Mutations in a minibinder against a Caldilineae ribonuclease P protein

The target was the ribonuclease P protein component from Caldilineae: MLAVVRSRLQIVKRRYRIHSNERFQEVRRHGRSYVNHLLVLCALPNGLPYSRFGFVVNSRIGKAVQRNRIKRRMREMMRLQQNRIQPGWDIILIARQPIRSADYHEIEAACARLLGRAQLFQTSVAHAADKGEESKQEGVAESNVERNA

The starting design was a 66-residue minibinder: QQEFESEEDLLEVALEEFDKQFKLKKDDVVEVKIFKLPDGTFLVIVGFNGEYYYWNPETREFIKIQ

The site centered on an exposed target strand running from Ser33 to Asn36, which paired with the binder's first strand. The target's Arg113, Leu114 and Arg117 met the binder loop leading into that strand, while its Arg28, Arg29, Arg60 and Arg96 faced the binder's first helix and N-terminus. All structures here were modeled, and every binding outcome is a computed prediction rather than a measurement.

The first mutant carried V29I. The binder's loop residue Val29 had rested against the target's Tyr34, Leu114 and Arg117, with a backbone hydrogen bond to Arg117. The mutation was expected to strengthen the complex, and this mutant became the running best. Ile29 lacked the hydrogen bond but extended the packing to Arg113, so its extra carbon may have filled the patch better.

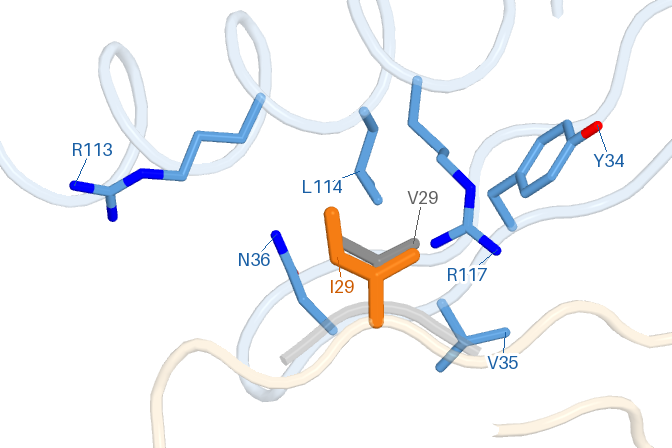
V29I beside the target's Tyr34, Arg113, Leu114 and Arg117, with the old side chain gray, the new one orange and target residues blue. Throughout, dashed lines are the polar contacts of just the one model drawn; the discussion ignores those that don't recur across predictions.

I29D put a carboxylate where Ile29 had touched the target's Tyr34, Arg113, Leu114 and Arg117. It worsened predicted binding greatly. Asp29 formed salt bridges with both arginines but left Tyr34 and Leu114, suggesting that charge pairing could not replace nonpolar packing here.

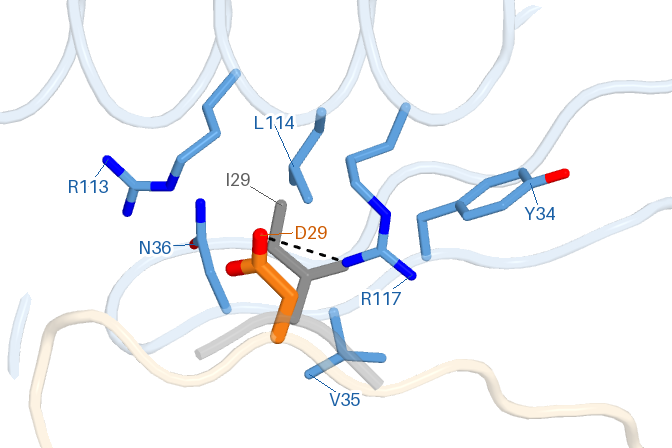
I29D with the target's Tyr34, Arg113, Leu114 and Arg117.

V32L altered the binder's first strand, where Val32 paired backbones with the target's Ser33 and leaned on Val35. This mutant was predicted to perform like the running best and was not kept. Leu32 preserved both interactions and added packing on Ser33, while the binder's Phe4 lost its packing.

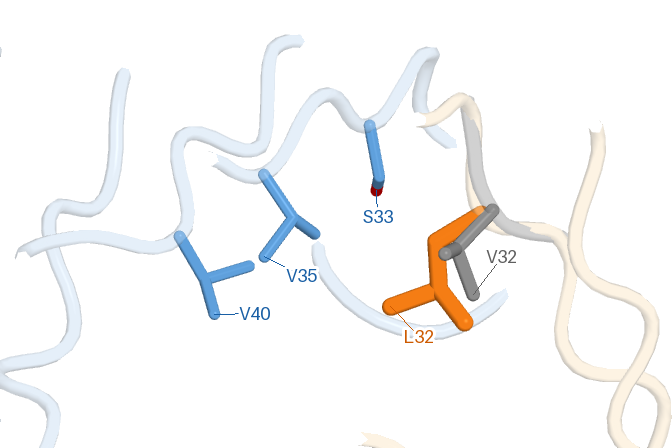
V32L with the target's Ser33, Val35 and Val40.

I29S placed a small polar residue at the binder position spanning the target's Tyr34, Arg113, Leu114 and Arg117. A much weaker complex was expected. Ser29 hydrogen-bonded to Arg117 through backbone and side chain but packed against nothing, again pointing to the value of covering the patch.

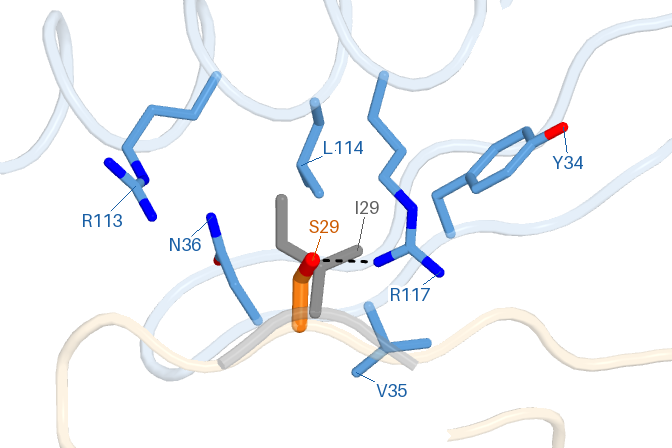
I29S with the target's Tyr34, Leu114 and Arg117.

E7V removed a charge from the binder's first helix, where Glu7 had formed salt bridges with the target's Arg28 and Arg29. Modeled binding worsened. Val7 made no lasting contact with the target, and the missing charge pairs were the likely cause.

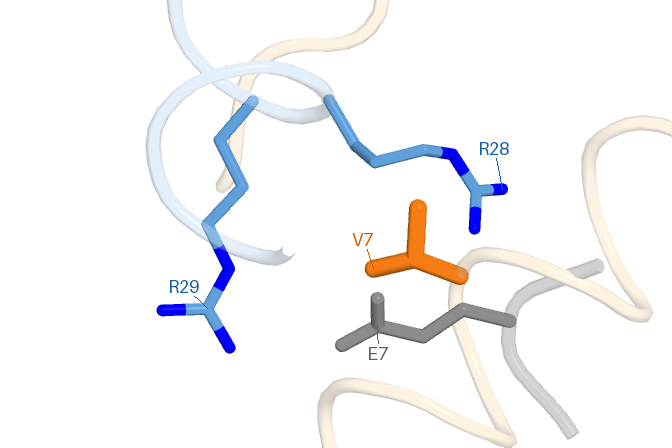
E7V with the target's Arg28 and Arg29.

I29A trimmed the binder side chain lying on the target's Tyr34, Arg113, Leu114 and Arg117 to a methyl group. The mutant was predicted to fall far below the running best. Ala29 only grazed Val35, Asn36, Leu114 and Arg117, so a nonpolar residue apparently also needed enough reach.

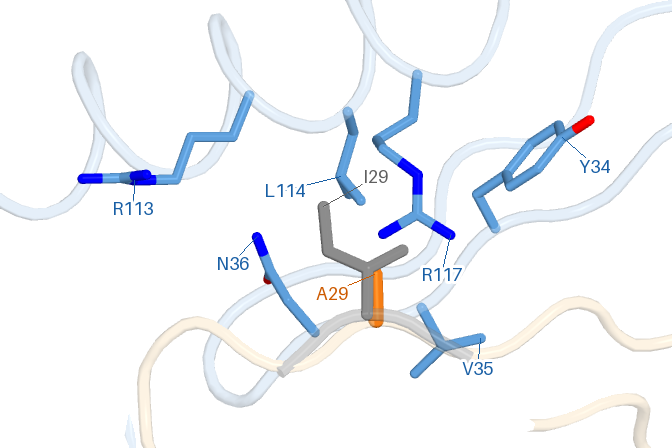
I29A with the target's Tyr34, Leu114 and Arg117.

F4T changed the binder's N-terminal loop, where Phe4 lay against the target's Arg28 and Val56 and made a backbone hydrogen bond to Arg28. It was expected to weaken the complex. Thr4 held no consistent contact, and the binder's Glu5 and Glu8 lost contacts too. The ring may have helped seat this end, although V32L had lost the same packing without a predicted penalty.

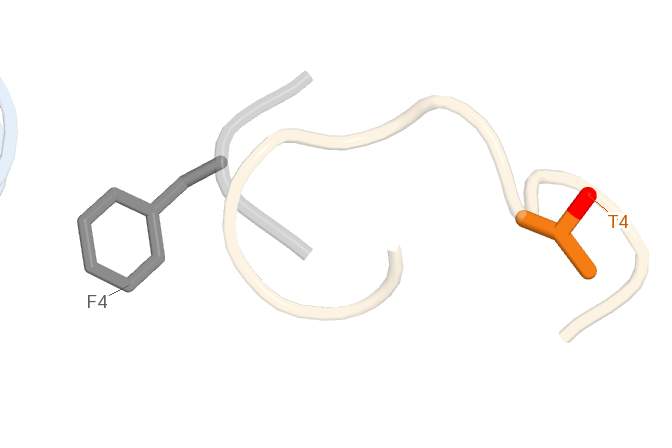
F4T, with the old binder laid onto the new pose and no target residue near enough to draw.

I29E offered a longer acid in place of the isoleucine that contacted the target's Tyr34, Arg113, Leu114 and Arg117. Computed binding deteriorated sharply. Glu29 bridged to both arginines and packed against Asn36 and Arg117, yet like aspartate it abandoned Tyr34 and Leu114, which probably mattered more.

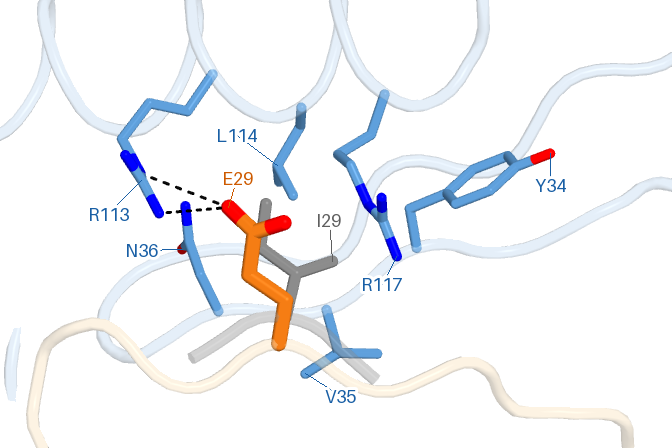
I29E with the target's Tyr34, Asn36, Arg113, Leu114 and Arg117.

E8K reversed a charge on the binder's first helix, where Glu8 had a salt bridge with the target's Arg28 and packed against Ile94. The mutant underperformed the running best in the predictions. Lys8 merely lay against Arg28, presumably trading attraction for repulsion.

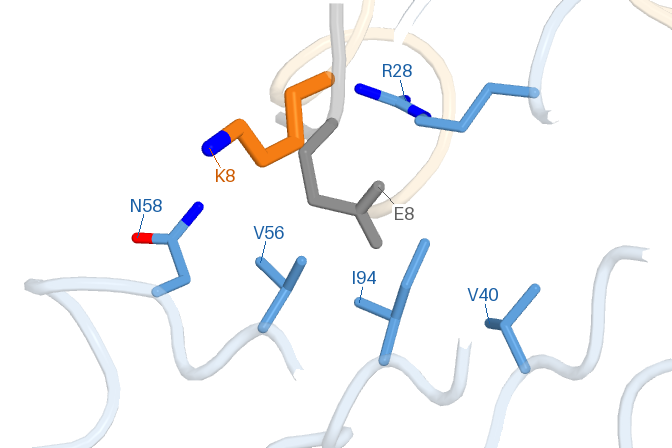
E8K with the target's Arg28, Val56 and Ile94.

V30Y enlarged the binder's Val30, a strand residue that shared a backbone hydrogen bond with the target's Val35 and packed against it. A stronger complex was expected, and this mutant, carrying V29I and V30Y, became the running best. Tyr30 made the same contacts as valine, so these did not explain the gain. Elsewhere, the binder's Asp19 gained a salt bridge with the target's Arg96 and Phe4 lost its packing, but both shifts had also accompanied the neutral V32L.

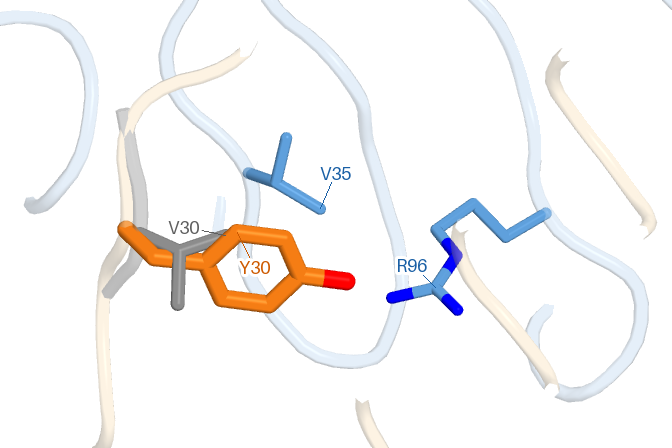
V30Y with the target's Val35 and Arg96.

K26R exchanged basic residues in the binder loop, where Lys26 rested on the target's His37. It left predicted binding about the same and was set aside. Arg26 kept the packing and added a hydrogen bond to His37, without evident benefit.

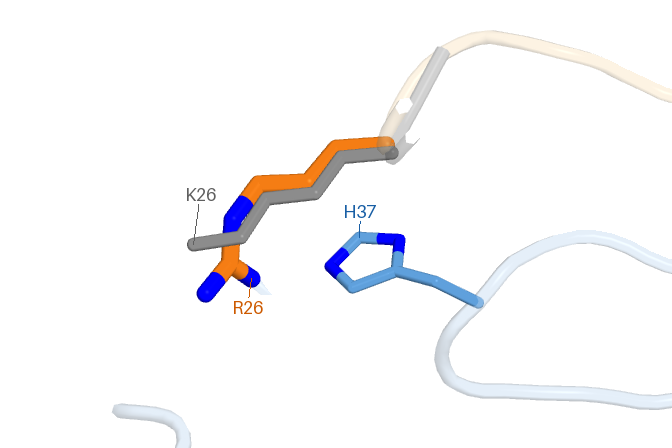
K26R with the target's His37.

I29W brought a large ring to the binder position touching the target's Tyr34, Arg113, Leu114 and Arg117. The mutant was predicted to match the running best and did not replace it. Trp29 packed only against Tyr34 and Arg117, but its broad surface may have made up for losing Arg113 and Leu114.

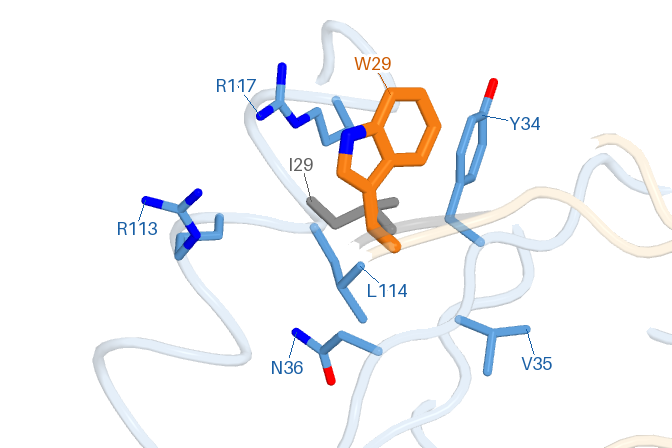
I29W with the target's Tyr34 and Arg117.

E16R reversed the charge of the binder's helical Glu16, which only brushed the target's Arg96 and Gln97. The complex was expected to remain about as strong, so the mutation was dropped. Arg16 just skimmed Arg96, probably too loosely for its charge to matter.

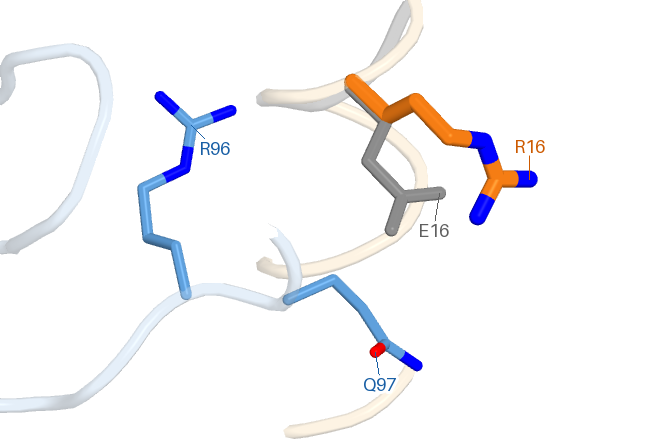
E16R with the target's Arg96 and Gln97.

I29V restored the original residue, now beside the binder's Tyr30, in place of the isoleucine contacting the target's Tyr34, Arg113, Leu114 and Arg117. Modeled binding hardly changed, and Ile29 stayed. Val29 gave up Arg113 and regained its backbone hydrogen bond to Arg117. Isoleucine's earlier advantage therefore seemed to depend on the surrounding sequence, or to be less secure than it first appeared.

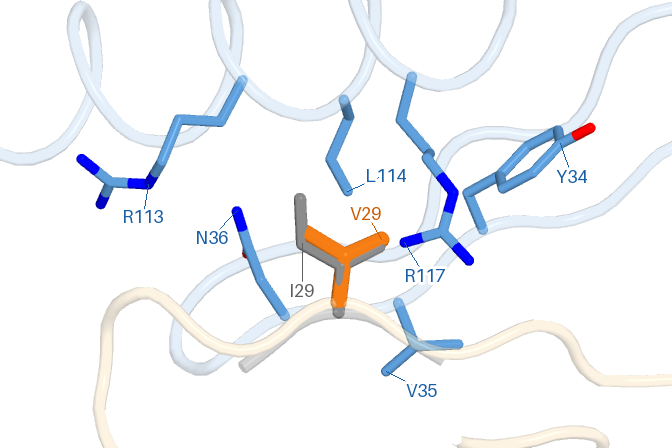
I29V with the target's Tyr34, Arg113, Leu114 and Arg117.

D28Q neutralized the binder's loop residue Asp28, which had only glancing contact with the target's Val35 and Asn36. The mutant was predicted to perform on a par with the running best and was not retained. Gln28 remained just as peripheral, which likely explained the tolerance.

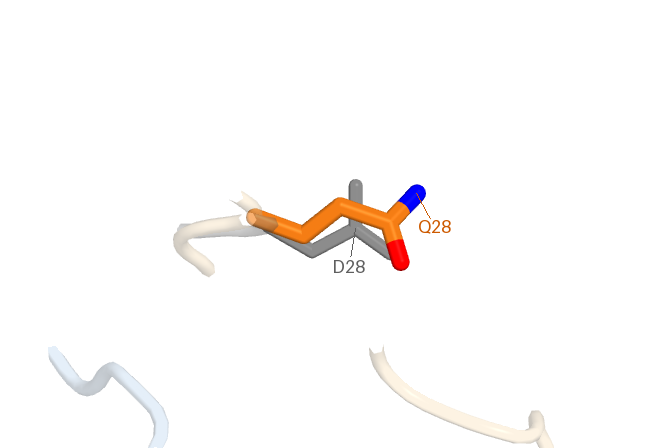
D28Q, with no target residue near enough to draw.

L15Y modified the binder's first helix, where Leu15 packed against the target's Val35 and made a backbone hydrogen bond to Arg96. It was expected to leave the complex about as stable and was not adopted. Tyr15 held Val35 and reached Val40, but the hydrogen bond disappeared, as did the packing of the binder's Val32 on Val35. Gains and losses may have canceled.

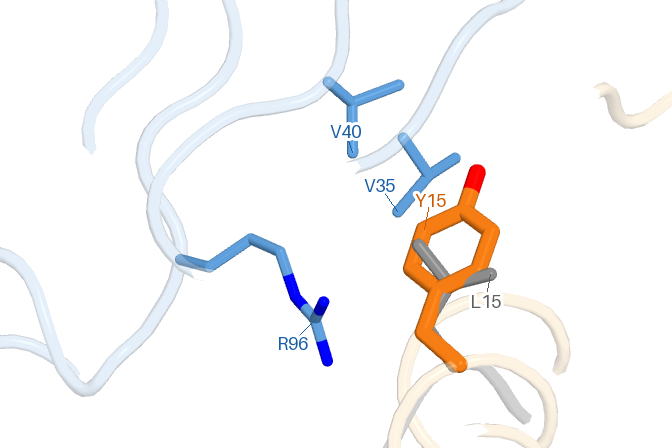
L15Y with the target's Val35, Val40 and Arg96.

E12K reversed the charge of the binder's helical Glu12, which hydrogen-bonded to the target's Gln97. Predicted binding stayed much the same, and Glu12 was kept. Lys12 scarcely reached Gln97. Unlike Glu7 and Glu8, this glutamate had no salt bridge to lose in the running best, perhaps making it easier to replace.

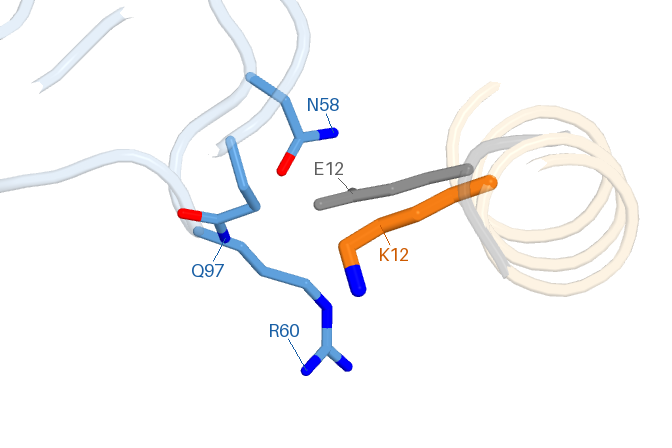
E12K with the target's Asn58, Arg60 and Gln97.

Y30D put an acid into the binder's strand, where Tyr30 paired backbones with the target's Val35 and packed against it. The mutant was predicted to trail the running best by a wide margin. Asp30 lost both interactions and only brushed Ser33, Tyr34 and Arg117, while the binder's Ile29 came away from Tyr34, Arg113 and Leu114. Aspartate favors strands less than valine or tyrosine does, and it probably unsettled the pairing and the adjacent loop together.

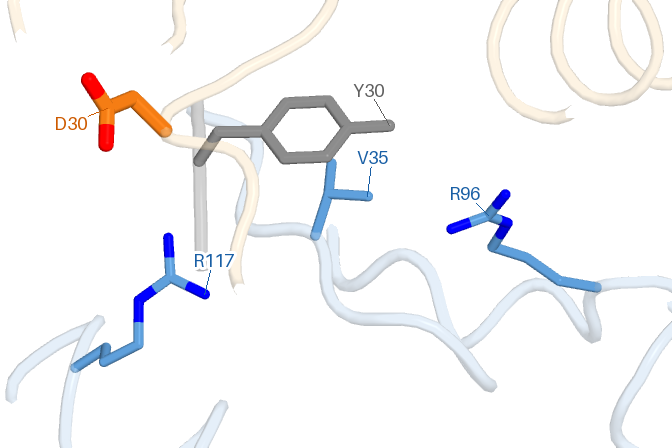
Y30D with the target's Val35, Arg96 and Arg117.

The best design overall carried V29I and V30Y. It was predicted to bind far better than the start, and its interface was modeled with confidence. Its sequence was: QQEFESEEDLLEVALEEFDKQFKLKKDDIYEVKIFKLPDGTFLVIVGFNGEYYYWNPETREFIKIQ

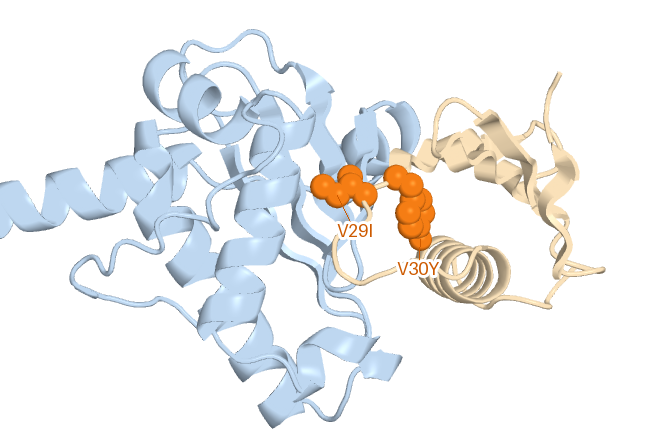
The whole final complex, with the target pale blue, the binder pale orange and the side chains that differ from the start as orange spheres.

The predictions favored a binder that paired its strand with the target's Ser33 and Val35, through binder positions 32 and 30, and covered the patch around the target's Tyr34, Leu114 and Arg117 from position 29. That position needed a nonpolar side chain larger than alanine: isoleucine, valine and tryptophan were comparable once Tyr30 was present. Position 30 did best with tyrosine, and position 32 accepted valine or leucine. Toward the binder's N-terminus, the models preferred glutamates at 7 and 8, facing the target's Arg28 and Arg29, and phenylalanine over threonine at 4. Binder positions 12, 15, 16, 26 and 28 each tolerated the substitution tried.

The changes to avoid, by these predictions, were small or acidic residues at binder position 29, aspartate at 30, and loss of the acids at 7 and 8. On this arginine-rich target, negative charge was favored opposite Arg28 and Arg29, but not where it displaced nonpolar packing or strand pairing.